# Mutations in a minibinder against a bacterial DUF5615 domain-containing protein

Target, a bacterial DUF5615 domain-containing protein: MKFLVDENVRKEVIEFLESSGYEVLLVPPGAEDEEIAQIAKETKSIILTHDQHFANILAYPPQEFSGIIRIKIHPPKAEDITAALHNLLNKLSYEEINKRLIVLEKDGFRIR

Starting binder: NMPPIKPSQVSPELRRRMRALIRRTYERHDGRIRDARELLIAMYDDYEDPHDALYDALVAEMNLPVEDAVPQFTRVLLDLAEEFLAEQ

Co-folded model of the target and the binder:
């Protein structure tokens, strides 16, 4: 699995993914949402983002992507995000993430 | 693969809730958004939690399989938004 992470994702979360054996791609600094979406499609990476707009199914139809994980955890503590991601990735395979929107919450996740 | 759900197949109560959120979004933008797709994009961005409650309600009411839920919800909302805008 490859993850495309935007500039707002904490370094500790990136380190967790890398230490878990996943490839992490960094969004170019200052990239617009449409550029991020195009990179995700070209690289077949899972978008990991705090941006609510990526969870807009009309703007970013999940079927066009290899997965979108919208982080909806407030406050966005790295340990809470890492724990939620760990739980998600233990329960879902890539095939279950592909073409889905997943809303990541402190105590679980919702699949769309 | 389900056939497209028409707004008339949605319960009157849920249809009313969907229309109300569409109207609320339209009014929030001073009637400037005249395209159904643009209106629904704005609706989600303005009202994420109410929007998601409508999604969950449709899934539950129609017992939608996961693979059909997003396309069916989107189609119902687009049809309702088009009807709403035509009335304005």
């Amino acid at each position: 699995m490859k993850f495309l992470v935007d500039e707002n994702v904490r370094k500790e979360v990136i380190e967790f993914l890398e230490s878990s054996g996943y490839e992490v791609l960094l969004v170019p600094p200052g990239a617009e949402d449409e550029e991020i979406a195009q990179i995700a499609k070209e690289t077949k990476s899972i978008i990991l983002t705090h941006d609510q707009h990526f969870a807009n199914i009309l703007a970013y139809p999940p079927q066009e992507f290899s997965g979108i994980i919208r982080i909806k955890i407030h406050p966005p503590k790295a340990e809470d995000i890492t724990a939620a991601l760990h739980n998600l990735l233990n329960k879902l395979s890539y095939e279950e993430i592909n073409k889905r929107l997943i809303v990541l919450e402190k105590d679980g996740f919702r699949i769309r | 693969n389900m056939p497209p759900i028409k707004p008339s197949q949605v319960s009157p109560e849920l249809r009313r809730r969907m229309r109300a959120l569409i109207r609320r979004t339209y009014e929030r933008h001073d009637g400037r958004i005249r395209d159904a797709r643009e209106l629904l994009i704005a609706m989600y961005d303005d009202y994420e939690d109410p929007h998601d409650a409508l999604y969950d309600a449709l899934v539950a009411e129609m017992n939608l399989p996961v693979e059909d839920a997003v396309p069916q919800f989107t189609r119902v909302l687009l049809d309702l938004a088009e009807e709403f805008l035509a009335e304005q």

All structures and binding effects described here were computed rather than measured.

## The binder's second helix and a nearby loop

For the binder carrying p.Asp35Arg, predicted association with the target was on par with the starting design, which remained the current lead. Neither side chain made a steady target contact from this loop position, which probably explains why reversing the charge mattered little.

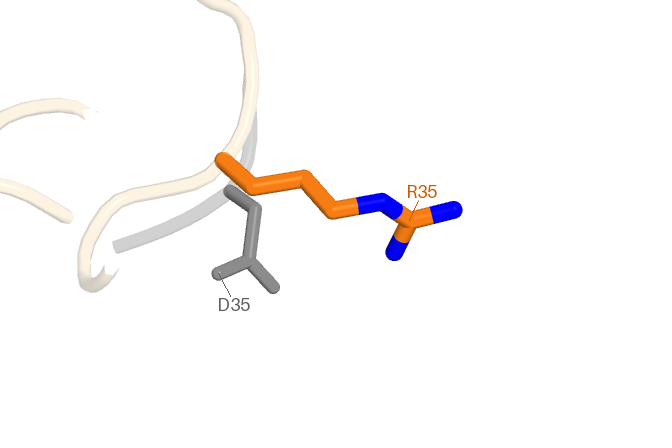
Binder mutation p.Asp35Arg, with no target residue close enough to draw; close-ups show old side chains in gray, new ones in orange and target residues in blue. The close-ups each come from a single predicted structure, whose polar contacts are dashed; the text counts only contacts that most of the models share.

In the models, p.Asp45Asn in helix 2 appeared neutral and was not kept. Binder Asp45 had hydrogen-bonded to target His53 and Asn56, and through its backbone to Gln52. Asparagine lost only the His53 bond, suggesting that this bond and the negative charge were dispensable.

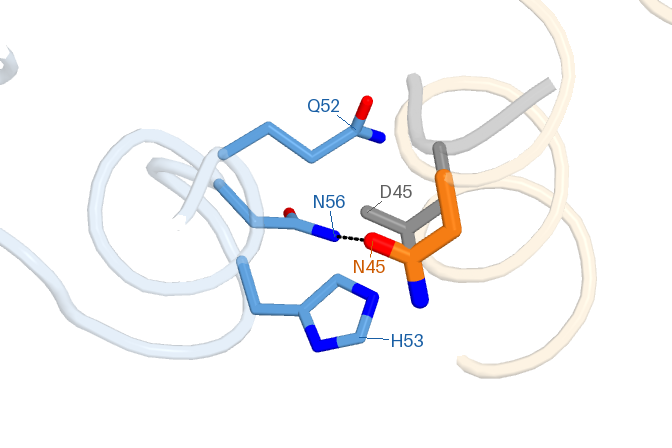
Binder mutation p.Asp45Asn with target Gln52, His53 and Asn56.

Applied to the current lead, p.Asp45Thr was also predicted to be binding-neutral and was set aside. Threonine gave up the aspartate's hydrogen bonds and only grazed target Gln52, which gained a hydrogen bond from binder Glu48. The original bonds thus seemed inessential.

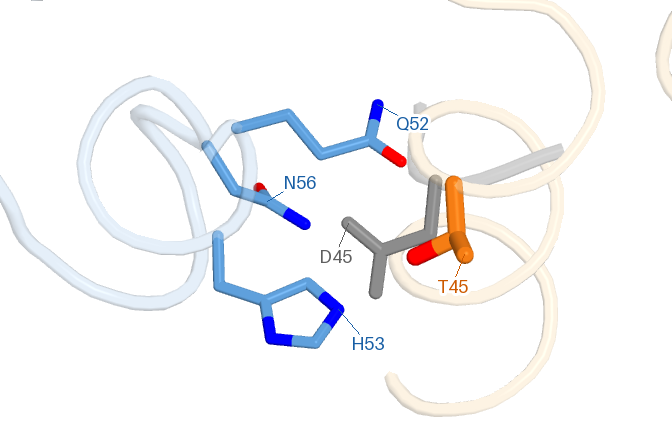
Binder mutation p.Asp45Thr with target Gln52, His53 and Asn56.

The binder bearing p.Asp45Trp underperformed the current lead in the predictions and was dropped. Tryptophan kept the backbone bond to target Gln52 and lay against Gln52 and His53, but lost the bonds to His53 and Asn56. Because threonine had lost them harmlessly, a bulky ring on this polar patch was the likelier problem.

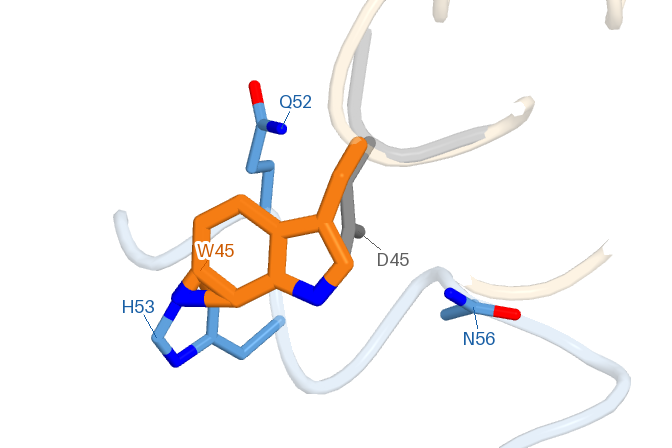
Binder mutation p.Asp45Trp with target Gln52, His53 and Asn56.

## Contacts with target Arg100, Leu58 and Arg112

The mutation p.Val66Ala, in helix 4, was predicted to leave the binder holding the target about as tightly, and the current lead stood. The backbone of binder Val66 had hydrogen-bonded to target Arg100, whereas alanine made no steady contact. That bond apparently contributed little.

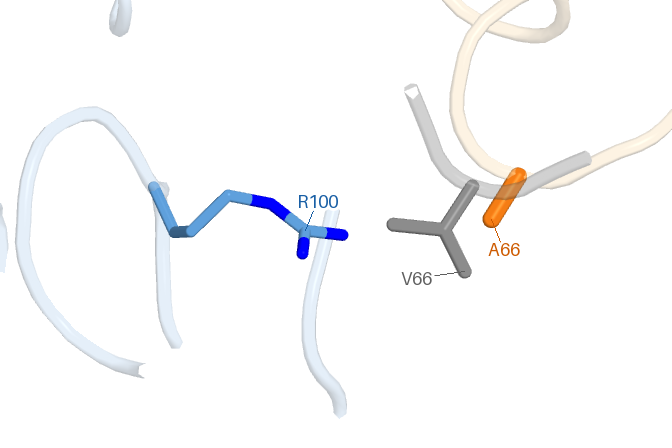
Binder mutation p.Val66Ala with target Arg100.

With p.Arg37Tyr in helix 2, modelled association was strongly disfavored relative to the current lead, so arginine stayed. Both side chains rested against target Leu58 and hydrogen-bonded to its backbone. The bond from binder Val66 to target Arg100 disappeared, but earlier steps had tolerated that, so the contacts did not explain the large drop.

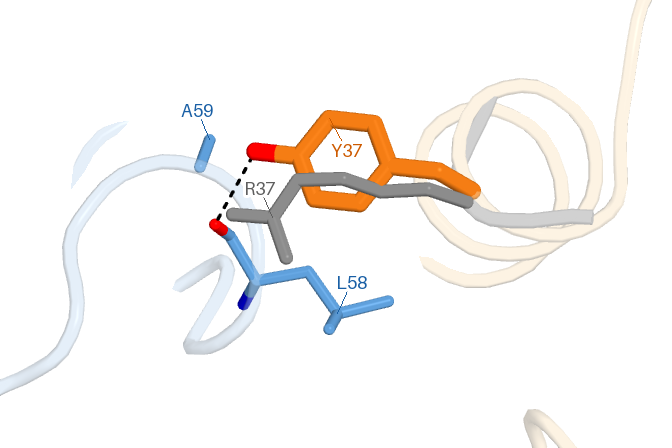
Binder mutation p.Arg37Tyr with target Leu58 and Ala59.

Computationally, p.Tyr55Ile in helix 3 appeared to compromise binding and was discarded. Isoleucine contacted target Arg112, as tyrosine had. A flat aromatic ring may suit arginine's planar, charged group better than a branched aliphatic chain does, although the contacts alone did not establish this.

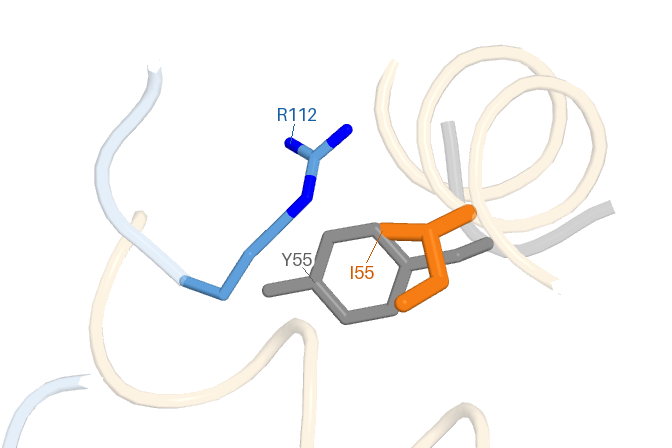
Binder mutation p.Tyr55Ile with target Arg112.

## Polar contacts around target Arg70, Arg100 and Gln52

Introduced into the current lead, p.Glu48Ile strongly disfavored predicted binding and was not retained. Binder Glu48, in helix 3, had lain against target Gln52 and formed a salt bridge with Arg70. Isoleucine preserved only the Gln52 contact, and binder Asp45 lost its backbone bond to that residue. Leaving Arg70 without its acidic partner was the probable cost.

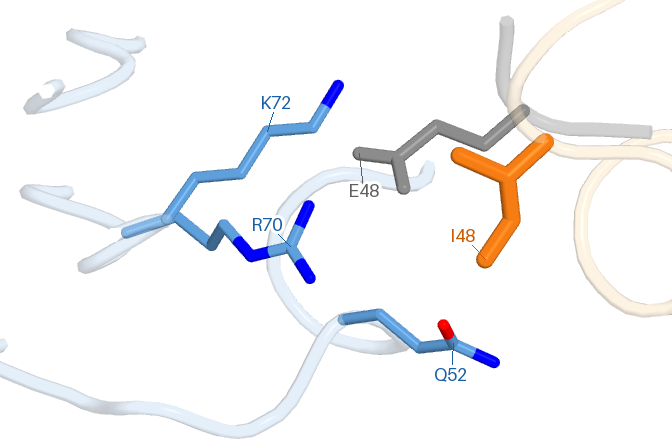
Binder mutation p.Glu48Ile with target Gln52, Arg70 and Lys72.

The binder bearing p.Glu48Arg fell short of the current lead in the calculations, and glutamate was kept. Arginine touched and hydrogen-bonded to target Gln52, but could not pair with the like-charged Arg70. Its polarity and added hydrogen bond may explain why the penalty was smaller than for isoleucine.

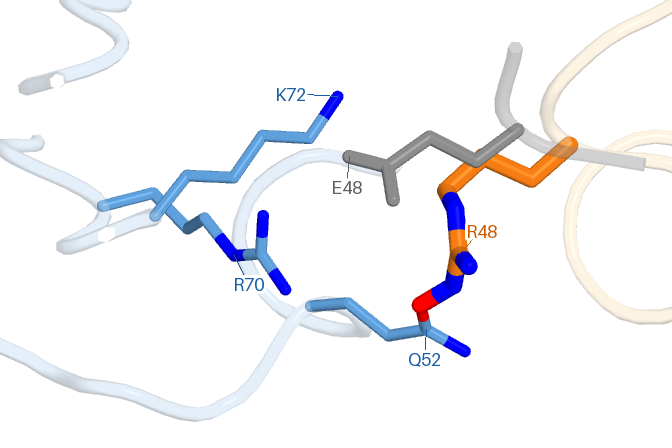
Binder mutation p.Glu48Arg with target Gln52, Arg70 and Lys72.

Judging by the models, p.Glu67Gln left the binder attached about as tightly, and it was not adopted. At this helix 4 position, glutamate and glutamine alike only brushed target Arg100, so removing the charge broke no steady salt bridge.

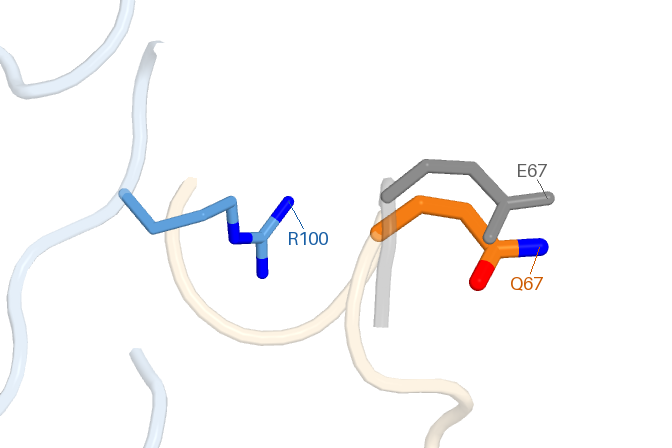
Binder mutation p.Glu67Gln with target Arg100.

For the binder carrying p.Asp45Phe, computed association was disfavored, and the current lead was unchanged. Phenylalanine retained the backbone bond to target Gln52 but none to His53 or Asn56. The position had now accepted small polar residues and penalized both aromatics tried, consistent with a poor fit for large, nonpolar rings.

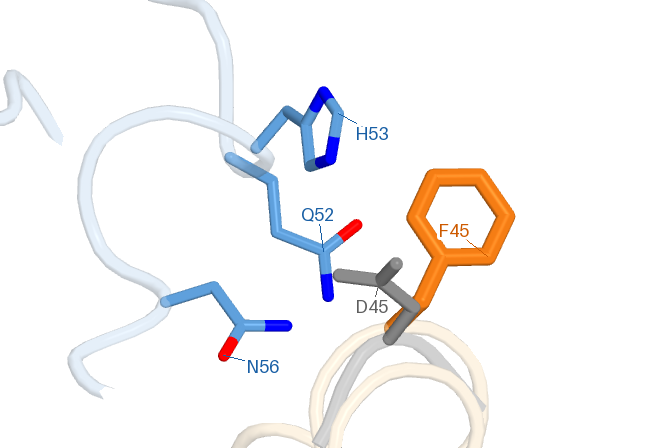
Binder mutation p.Asp45Phe with target Gln52, His53 and Asn56.

## Helices 2 and 3 around target Ile57 and Leu58

In the predictions, p.Asp52Trp in helix 3 appeared to boost binding, and this variant became the current lead. Binder Asp52 had formed salt bridges with target Arg110 and Arg112. Tryptophan gave these up, stayed against Arg112 and reached the hydrophobic Ile57 and Leu101, while binder Tyr44 shifted its packing toward target Ile57 and Leu58. Covering this nonpolar surface was evidently worth more than the charge pairs.

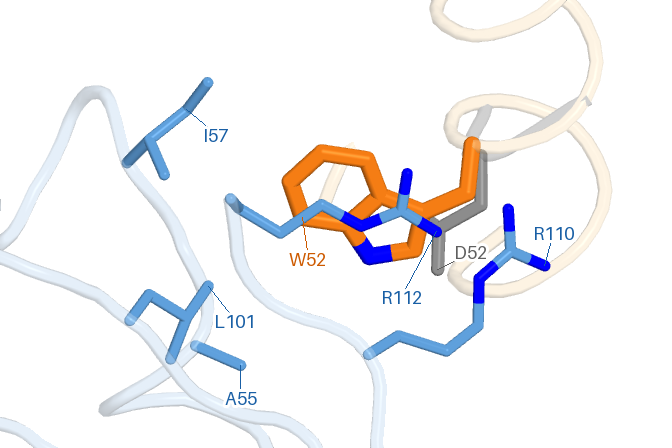
Binder mutation p.Asp52Trp with target Ala55, Ile57, Leu101, Arg110 and Arg112.

Applied to this new lead, p.Glu48Leu sharply disfavored modelled binding and was rejected. Leucine nestled against target Gln52 and Ala55 but forfeited the salt bridge to Arg70. Every replacement tried here had lost that bridge and fared worse, suggesting that, unlike at binder position 52, nonpolar contact could not make up for the charge.

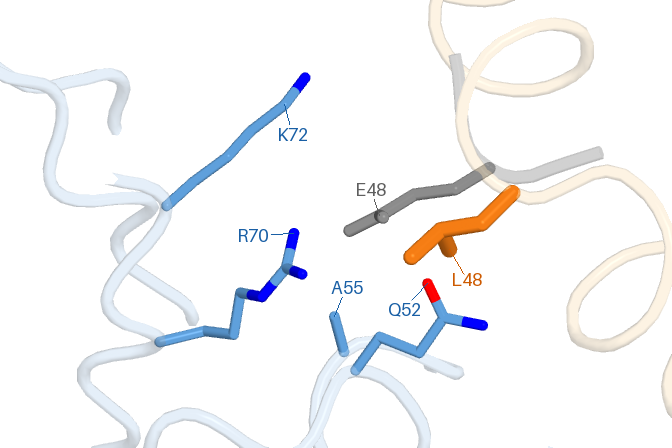
Binder mutation p.Glu48Leu with target Gln52, Ala55, Arg70 and Lys72.

The binder bearing p.Leu40Phe was computed to underperform the current lead and was not carried forward. Binder Leu40, in helix 2, had touched target Leu58, and phenylalanine reached Ile57 as well. Binder Tyr44, however, lost its contacts with both. The larger ring may have crowded a patch that its neighbors already served.

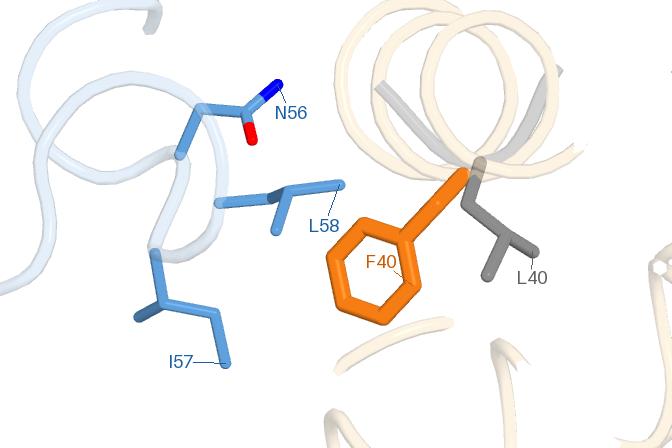
Binder mutation p.Leu40Phe with target Asn56, Ile57 and Leu58.

The mutation p.His51Phe was predicted to leave the binder holding the target more tightly, and it joined p.Asp52Trp in the current lead. Histidine had made no steady target contact from helix 3, whereas phenylalanine packed against target Ile57 and Leu58. Binder Tyr44 moved off these residues and back to target Gln52, and binder Ile41 gained contact with target Ala59. The benefit probably came from placing a hydrophobic ring on the aliphatic patch from a previously unused position.

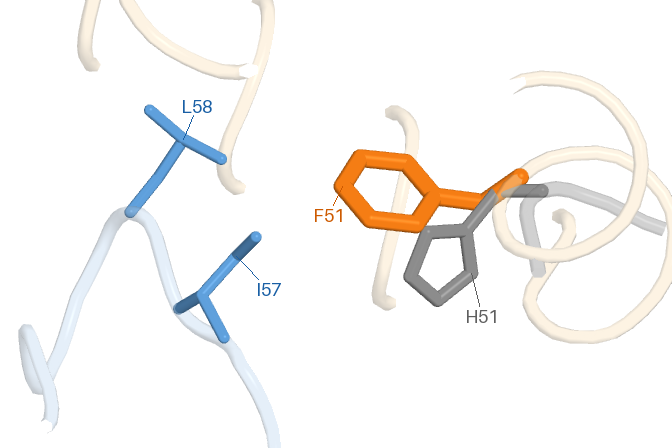
Binder mutation p.His51Phe with target Ile57 and Leu58.

With p.Tyr44Phe in helix 2, expected association was on par with the current lead, and tyrosine was retained. Removing the hydroxyl eliminated a hydrogen bond to the backbone of target Gln52, but the ring still lay across Gln52, Ala55 and Asn56. The ring therefore seemed to matter more than the hydroxyl.

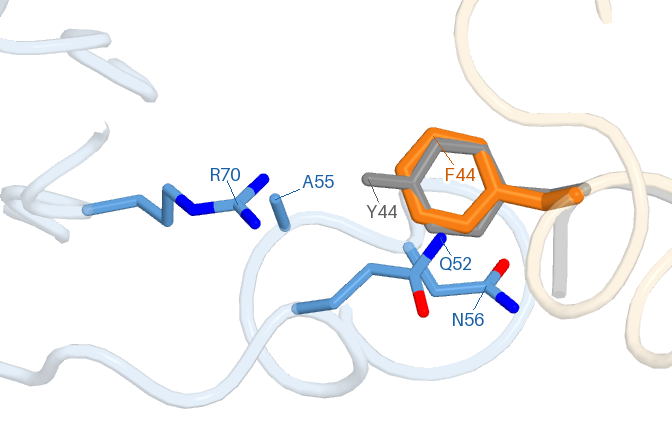
Binder mutation p.Tyr44Phe with target Gln52, Ala55, Asn56 and Arg70.

In the models, p.Leu40Gly appeared to improve binding and was adopted into the current lead. Glycine scarcely reached target Leu58, against which leucine had rested. Instead, binder Leu77 and Leu78 in helix 4 met Leu58, and binder Tyr55 gained contact with target Ile57 as binder Phe73 lost it. Glycine usually destabilizes helices, but here removing bulk may have let the surrounding residues close in, consistent with the penalty for the larger phenylalanine.

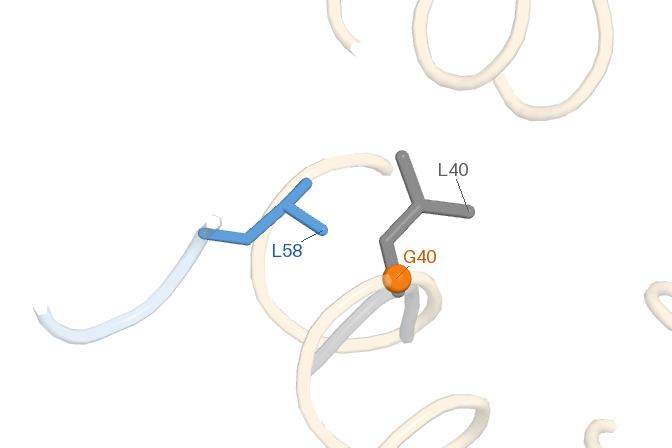
Binder mutation p.Leu40Gly with target Leu58.

## The resulting interface

The best design combined p.Leu40Gly, p.His51Phe and p.Asp52Trp. It was predicted to bind far better than the starting design, and its interface was modelled with confidence.

Final binder: NMPPIKPSQVSPELRRRMRALIRRTYERHDGRIRDARELGIAMYDDYEDPFWALYDALVAEMNLPVEDAVPQFTRVLLDLAEEFLAEQ

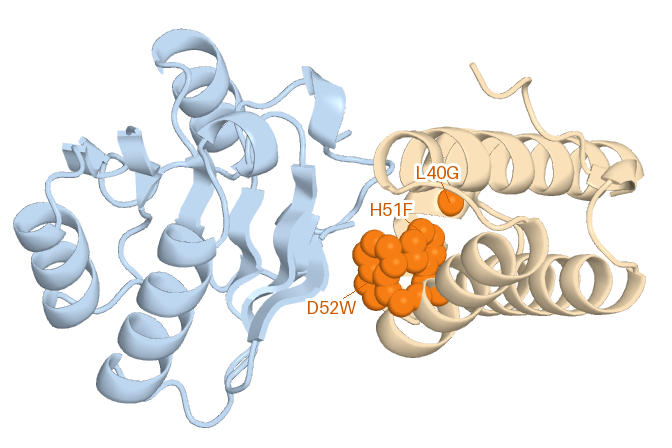
The whole final complex, with the target in pale blue, the binder in pale orange and side chains that differ from the start as orange spheres.

The predictions favored hydrophobic coverage of the target loop carrying Ile57 and Leu58. Aromatic side chains suited binder positions 51 and 52, with Trp52 also spanning target Leu101 and Arg112, and binder Ile41, Val70, Thr74, Leu77 and Leu78 completed the cover. Tyrosine was preferred to isoleucine at binder position 55, against target Arg112, and either tyrosine or phenylalanine served at position 44. Binder position 40 did best with no side chain.

Around this patch, the models favored an acidic residue at binder position 48, which paired with target Arg70 and, in the final design, Lys72. They also preferred arginine to tyrosine at binder position 37, beside the backbone of target Leu58. Binder Asp49 and Asp56 formed further salt bridges, to target Lys72 and to Arg110 and Arg112 respectively, but were not tested. Binder position 45 accepted small polar residues, and positions 35, 66 and 67 were indifferent to the mutations tried.

The predictions argued most strongly against aliphatic residues at binder position 48 and tyrosine at 37, and also against a positive charge at 48, isoleucine at 55, and bulky aromatics at 40 or 45.